Scientist: The target is an MPN domain-containing protein from Chloroflexota, possibly just one domain of it: MQALEQEHLRVMLLDRRNRVMEIVDLYRGSVSSSQIRVGEIFREAVRKNASAIIVAHNHPSGDPTPSPDDVAVTRAILQAGKLLDVDVLDHLVIGQGCWVSLKERGLGFS

The starting binder is a nanobody, numbered sequentially along its chain: QVQLVESGGGSVQAGGSLRLSCAASGVTFSNLNMGWFRQAPGKQREFVAAILAEGNDTYYADSVKGRFTITRDNAKNTMYLQMDSLKPEDTAVYYCNAVEVDPYSPGEQYWGQGTQVTVSS

In silico complex, binder last:
């Protein structure tokens, strides 16, 4: 992820023991986090009966600082997860050799 | 004050059909992610079906897929669950559930009072 020239969004699907079942690559390109369709994030998780997910995306700039749009989209993901009975464990922003956890920072998760 | 009111529950023989309704008030209906959970006696509440505000994407638990259909009518502020080919194991209290889409908070979750569905063999 960190070496990518474009923005990528990936969803890690987890089973009941929090083991990674699959990593789903949802899109590549210049689409900002504000354009992420929340339903697409959960499509494979529900279809494959995942109990939890971790969402990750990169900033092509290499700066992992979450944007206001990243926080808003995190809230939308959490809101959908409550309804779908899928735990959203974290949202990670990946930069150049670094990353930020929105859960650890209390961004969107609180 | 947000209120969710279920209706349409009742008793039916196996193989029959019921249609549940959930009317919402006190909130902008088009901003709600909405769904149904159910709880049978002695069991934990379980997910049944959901319809998201964005895109009207629908989701179903495996146990009901192909038999239940969730829809929404924003003009009537109402969500529906069409339940076909009902089985005795579908017997439960069905709860309407909603989570508001809110960019500034995690979103509050609202529950209805529940409606009983009983499927006899």
């Amino acid at each position: 992820m960190q070496a990518l020239e474009q923005e990528h969004l990936r969803v890690m699907l987890l089973d009941r023991r929090n083991r990674v079942m699959e990593i789903v690559d949802l899109y590549r390109g210049s689409v900002s986090s504000s354009q992420i369709r929340v339903g697409e994030i959960f499509r494979e998780a529900v279809r494959k009966n995942a109990s939890a997910i971790i969402v990750a995306h990169n900033h092509p700039s290499g700066d992992p600082t979450p944007s206001p749009d990243d926080v808003a989209v995190t809230r939308a993901i959490l809101q959908a997860g409550k309804l779908l009975d899928v735990d959203v464990l974290d949202h990670l922003v990946i930069g150049q050799g670094c990353w930020v956890s929105l859960k650890e920072r209390g961004l969107g998760f609180s | 004050q947000v209120q969710l009111v279920e209706s349409g529950g009742g008793s039916v023989q196996a193989g029959g059909s019921l249609r549940l309704s959930c009317a919402a008030s006190g909130v902008t209906f088009s901003n709600l992610n909405m769904g149904w959970f159910r709880q049978a006696p002695g069991k934990q509440r379980e997910f049944v079906a959901a319809i998201l505000a964005e895109g009207n994407d629908t989701y179903y638990a495996d146990s009901v897929k192909g038999r239940f259909t969730i829809t929404r009518d924003n003009a009537k502020n109402t969500m529906y669950l069409q339940m076909d080919s009902l089985k005795p194991e579908d017997t439960a209290v069905y709860y309407c559930n909603a989570v508001e889409v809110d960019p500034y908070s995690p979103g509050e979750q609202y529950w209805g009072q529940g409606t009983q569905v009983t499927v006899s063999s």

How does it sit?

Colleague: It lies against two helices. The binder's CDR2 meets the target's Arg37 to Val46 stretch, while CDR3 makes backbone hydrogen bonds to the target's Arg75, Gln79 and Lys82. Between them, binder side chains pack around the target's Leu83 and Leu84. All structures and binding changes here come from a computational model scoring predicted interfaces, with nothing measured.

Scientist: What about Glu100Lys, Val101Pro and Ser105Ala in CDR3? Glu100 and Val101 graze the target's Gln79, and Ser105 hydrogen-bonds to it through the backbone.

Colleague: That candidate is far inferior by the score, with no reliable pose. Proline or the charge reversal might reshape the loop, but their effects can't be separated.

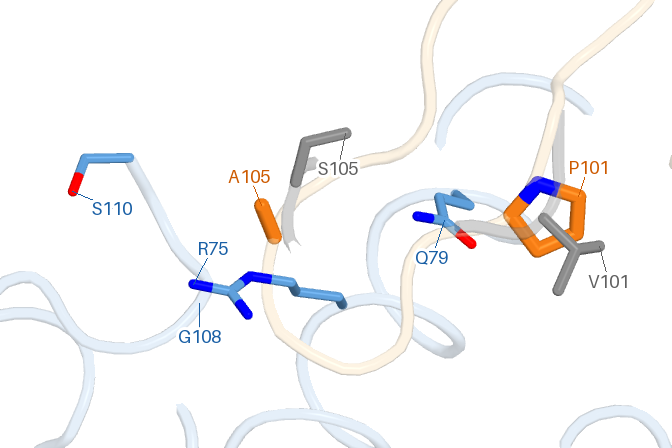
Ser105Ala and Val101Pro are overlaid on the parent's pose near the target's Arg75 and Gln79, with old side chains gray, new ones orange and target residues blue. Only one of the repeated predictions is pictured each time, with dashes for its possible hydrogen bonds; only those that persist from model to model count as bonds in the text.

Scientist: And Ala50Leu, Asp102Thr and Tyr104Asn? Ala50 in CDR2 packs against the target's Leu83. In CDR3, Asp102's backbone bonds to the target's Gln79, and Tyr104 brushes its Arg75.

Colleague: Together they are predicted to be very harmful, leaving the placement uncertain. Leucine may crowd a space that fits alanine, though either loop mutation could be responsible.

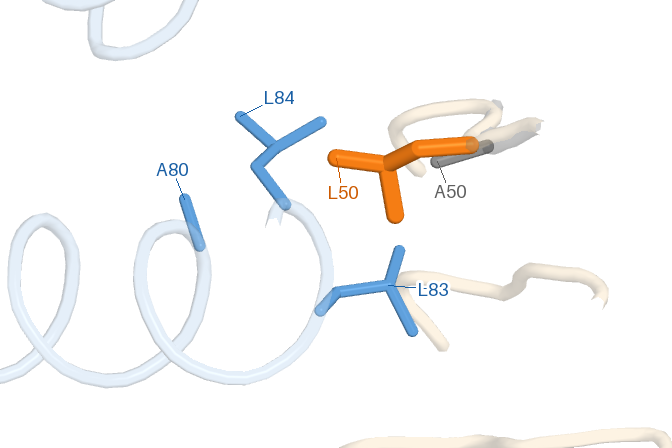
Ala50Leu is overlaid on the parent's pose beside the target's Ala80, Leu83 and Leu84.

Scientist: What does Asp102Gln do alone, at that backbone contact with the target's Gln79?

Colleague: By the score it is far inferior, and no convincing complex emerges. Glutamine has the same backbone, so the contact doesn't explain this. Perhaps aspartate's short, charged side chain helps shape the loop.

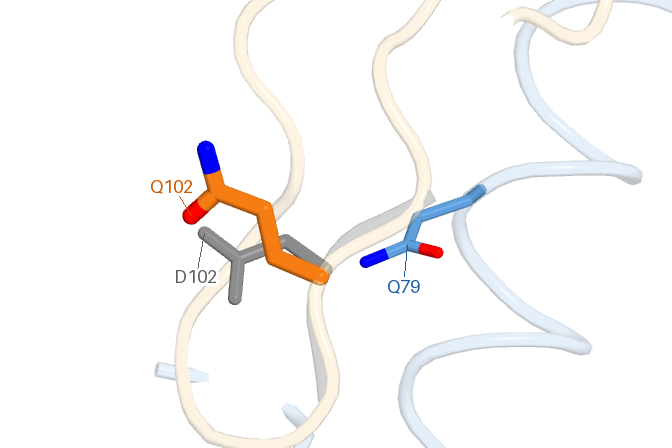
Asp102Gln is overlaid on the parent's pose by the target's Gln79.

Scientist: Take Gly35Asp, Tyr59Phe and Pro106Arg. Gly35 in CDR1 skims the target's Leu83. Tyr59 in CDR2 hydrogen-bonds to the target's Gly39 backbone and packs on Phe42, Arg43, Val46 and Leu84. Pro106 in CDR3 has a backbone bond to the target's Lys82 and rests on Ser110.

Colleague: The combination is predicted to be very harmful, with no dependable pose. It removes a hydroxyl and adds charges, one near a hydrophobic leucine, so the cause is ambiguous.

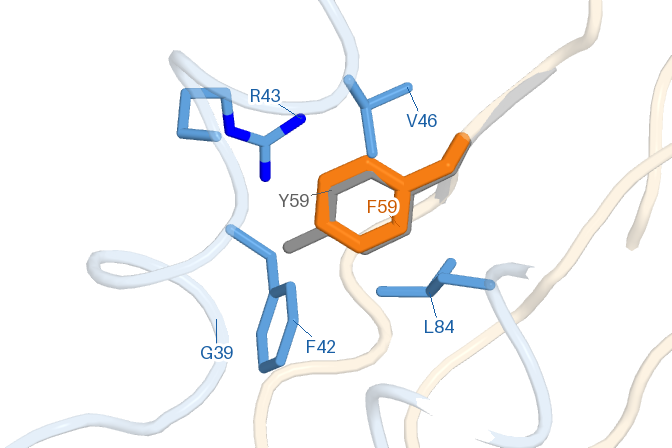
Tyr59Phe is overlaid on the parent's pose among the target's Gly39, Phe42, Arg43, Val46 and Leu84.

Scientist: How about Met34Asp? That CDR1 methionine hardly reaches the target's Leu83.

Colleague: It is inferior by the score, and the binder's placement is uncertain. This residue usually points into a nanobody's core, so a buried charge may unsettle the fold.

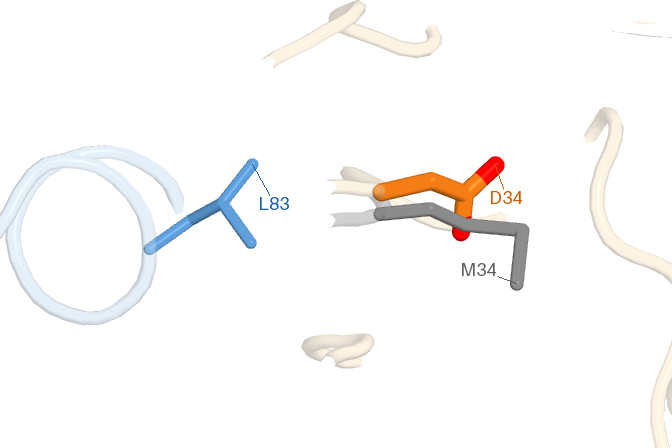
Met34Asp is shown with the target's Leu83.

Scientist: What of Gly35Val, Val101Gln and Pro106His? The old residues lie by the target's Leu83, Gln79, and Lys82 and Ser110, respectively.

Colleague: This candidate is far inferior by the score and lacks a trustworthy pose. All three side chains grow, so crowding is plausible, but I can't say where.

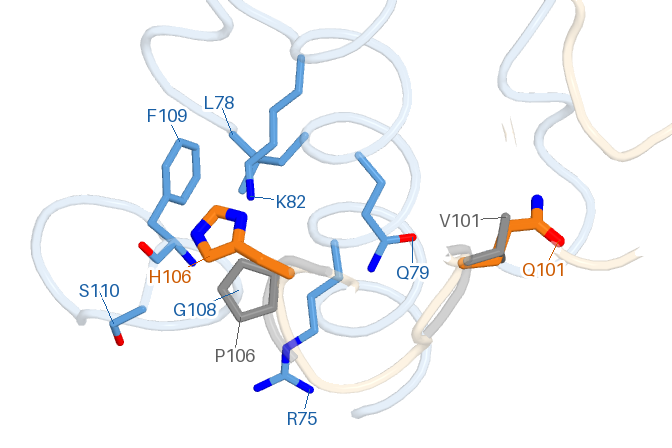
Pro106His and Val101Gln are overlaid on the parent's pose near the target's Gln79, Lys82 and Ser110.

Scientist: Consider Leu32Ile, Glu100Ile and Val101Pro. Leu32 in CDR1 has no lasting target contact, and the other two just graze the target's Gln79.

Colleague: They are predicted to be very harmful, and the binder finds no clear position. Such faint contacts explain little, so altered loop shape is my guess.

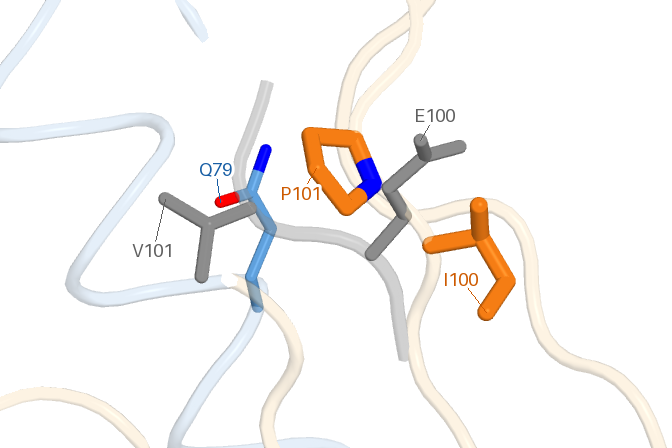
Glu100Ile and Val101Pro are overlaid on the parent's pose near the target's Gln79.

Scientist: And Tyr59Asn by itself, replacing the tyrosine that bonds to the target's Gly39 and packs around Phe42 and Leu84?

Colleague: The score marks it far inferior, without a credible pose. A short polar amide probably covers that largely hydrophobic patch poorly.

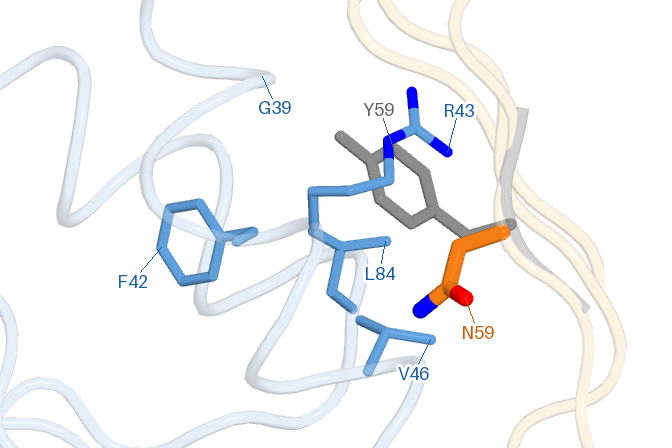
Tyr59Asn is overlaid on the parent's pose facing the target's Gly39, Phe42, Val46 and Leu84.

Scientist: What happens with Glu100His, Val101Ala and Pro103Met? The first two sit lightly against the target's Gln79, and Pro103 in CDR3 makes a backbone bond to its Arg75.

Colleague: The set is predicted to be very harmful, and the pose is unresolved. Losing proline could loosen the loop, though nothing isolates that mutation.

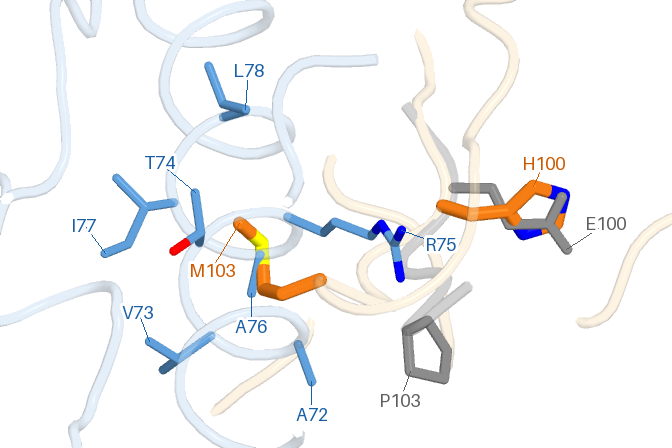
Pro103Met and Glu100His are overlaid on the parent's pose along the target's Ala72 to Leu78.

Scientist: How do Tyr104Asp, Ser105Thr and Pro106Thr fare? Tyr104 brushes the target's Arg75, Ser105's backbone bonds to its Gln79, and Pro106 meets its Lys82 and Ser110.

Colleague: This candidate is superior by the score and becomes the parent sequence. Asp104 still only brushes the target's Arg75, and both threonines keep the backbone bonds. Thr106 adds a side-chain hydrogen bond to the target's Lys82 and packs on Phe109 as well as Ser110. That bond may help, as may an acid near an arginine, but the credit belongs to the group.

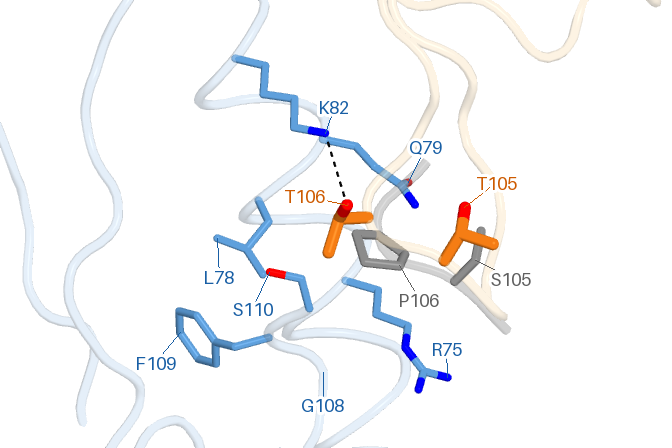
Pro106Thr and Ser105Thr are shown with the target's Gln79, Lys82, Phe109 and Ser110.

Scientist: On that parent sequence, what about Leu52His? The CDR2 leucine lightly touches the target's Gly39, Ala80 and Leu83.

Colleague: It is predicted to be very harmful, giving no reliable complex. A rigid polar ring may fit badly among those nonpolar neighbors.

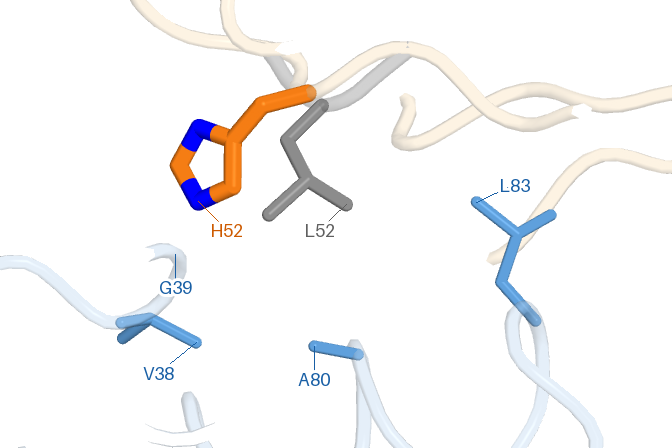
Leu52His is overlaid on the parent's pose near the target's Val38, Gly39, Ala80 and Leu83.

Scientist: And Gly35Leu, Asp102Val and Pro103Arg? Gly35 skims the target's Leu83, while Asp102 and Pro103 make backbone bonds to its Gln79 and Arg75.

Colleague: Far inferior by the score, with the placement in doubt. Replacing Asp102 already looks costly alone, and the new arginine could repel the target's Arg75. Leucine's share is unknown.

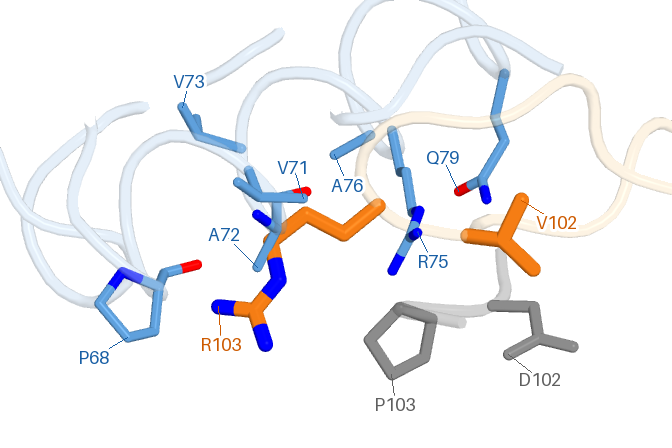
Pro103Arg and Asp102Val are overlaid on the parent's pose near the target's Ala72, Arg75 and Gln79.

Scientist: What about Asn97Tyr, at the base of CDR3, where asparagine packs against the target's Leu83?

Colleague: That mutation is predicted to be very harmful, and no firm pose remains. The ring is probably too large for the space around that leucine.

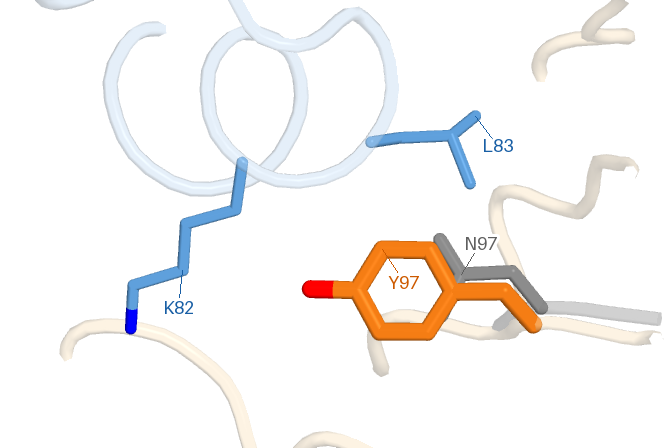
Asn97Tyr is shown beside the target's Lys82 and Leu83.

Scientist: Asn33 in CDR1 also packs on the target's Leu83. What does Asn33Lys do?

Colleague: It comes out far inferior by the score, with no settled arrangement. A long, charged side chain would likely be hard to bury there.

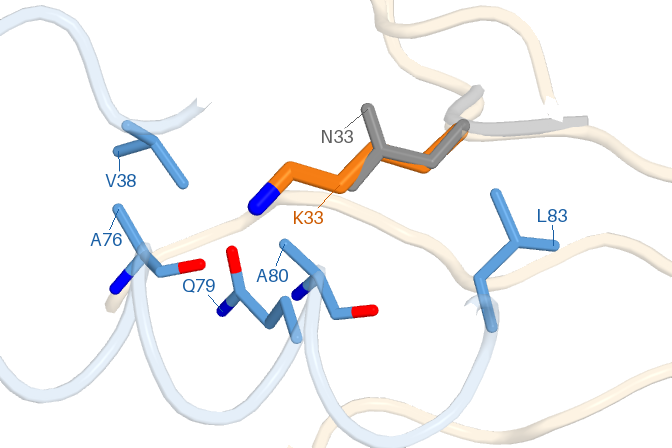
Asn33Lys is overlaid on the parent's pose near the target's Gln79, Ala80 and Leu83.

Scientist: And Tyr59Leu? In this parent sequence, the tyrosine bonds to the target's Gly39 backbone and packs on Gly39, Phe42, Val46 and Leu84.

Colleague: It is predicted to be helpful and joins the parent sequence. Leu59 gives up the hydrogen bond and packs on the target's Gly39, Arg43 and Leu84. The binder's Phe37 and Phe47 gain packing on the target's Leu84 and Val46, respectively, and its Glu54 regains a bond to the target's Val38 backbone. The binder's Ala50 loses the target's Leu83, and its Thr106 loses the target's Phe109. Set beside asparagine, this suggests hydrophobic character matters more than the hydroxyl, and a smaller side chain may let the framework settle closer.

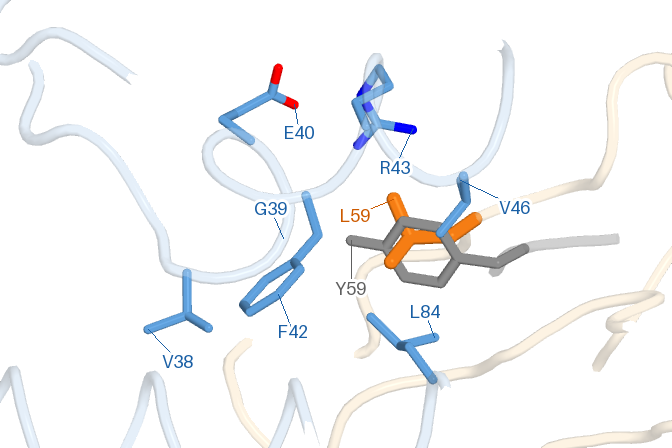
Tyr59Leu is shown among the target's Gly39, Phe42, Arg43, Val46 and Leu84.

Scientist: What of Asp57Gln in CDR2, where aspartate forms a salt bridge with the target's Arg37?

Colleague: It is predicted to be harmless, scoring about the same, and the parent sequence stays. Gln57 packs on the target's Arg37 and bonds to its Gly39 backbone, while the binder's Leu59 picks up the target's Phe42. The salt bridge goes, as do the binder's Glu54 contacts with the target's Arg37 and Val38. The gains and losses seem to cancel.

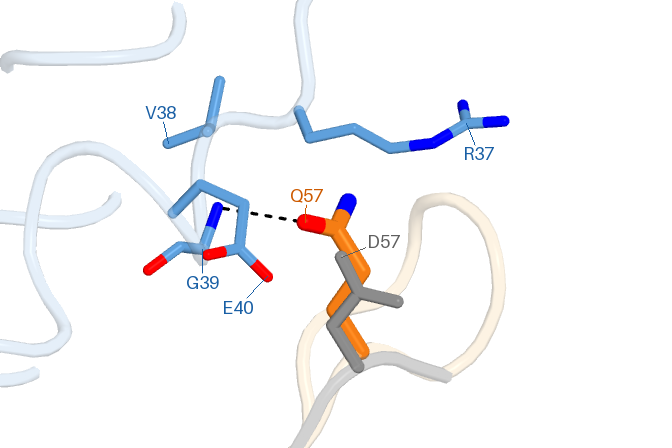
Asp57Gln is shown beside the target's Arg37, Val38, Gly39 and Glu40.

Scientist: Which design comes out best overall?

Colleague: The one carrying Tyr59Leu, Tyr104Asp, Ser105Thr and Pro106Thr. It is far superior to the start by the score, though its predicted interface is only moderately confident.

Its sequence is: QVQLVESGGGSVQAGGSLRLSCAASGVTFSNLNMGWFRQAPGKQREFVAAILAEGNDTLYADSVKGRFTITRDNAKNTMYLQMDSLKPEDTAVYYCNAVEVDPDTTGEQYWGQGTQVTVSS

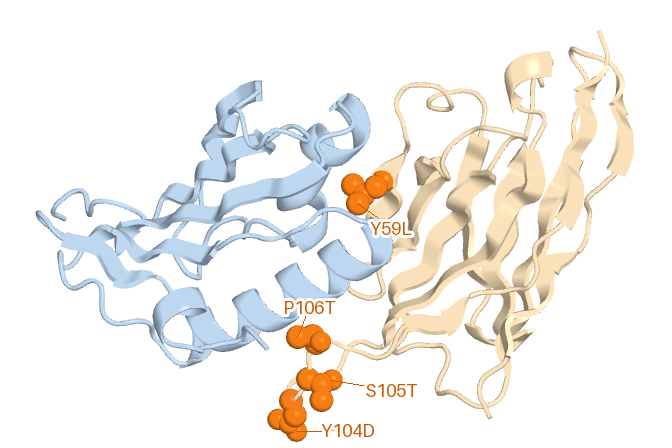
The whole final complex has the target in pale blue and the binder in pale orange, with side chains that differ from the start as orange spheres.

Scientist: So what does this target want from a binder?

Colleague: The predictions favor a close fit around the target's Leu83 and Leu84, supplied by the binder's compact Asn33, Asn97 and Val99 and its framework rings Phe37 and Phe47. At binder position 59 they favor a medium-sized hydrophobic side chain. Near the target's Arg37, binder position 57 accepts aspartate or glutamine.

They also favor a CDR3 whose backbone bonds to the target's Arg75, Gln79 and Lys82. That means keeping the binder's Asp102 and taking Asp104, Thr105 and Thr106 as a set, with Thr106 offering a small polar side chain to the target's Lys82.

On the binder, they argue against a bulky ring at 97, lysine at 33, histidine at 52, a short polar residue at 59 and an acid at 34. Every candidate altering Gly35, Glu100, Val101 or Pro103 also scores poorly, but those always change alongside other residues, so that warning is less certain.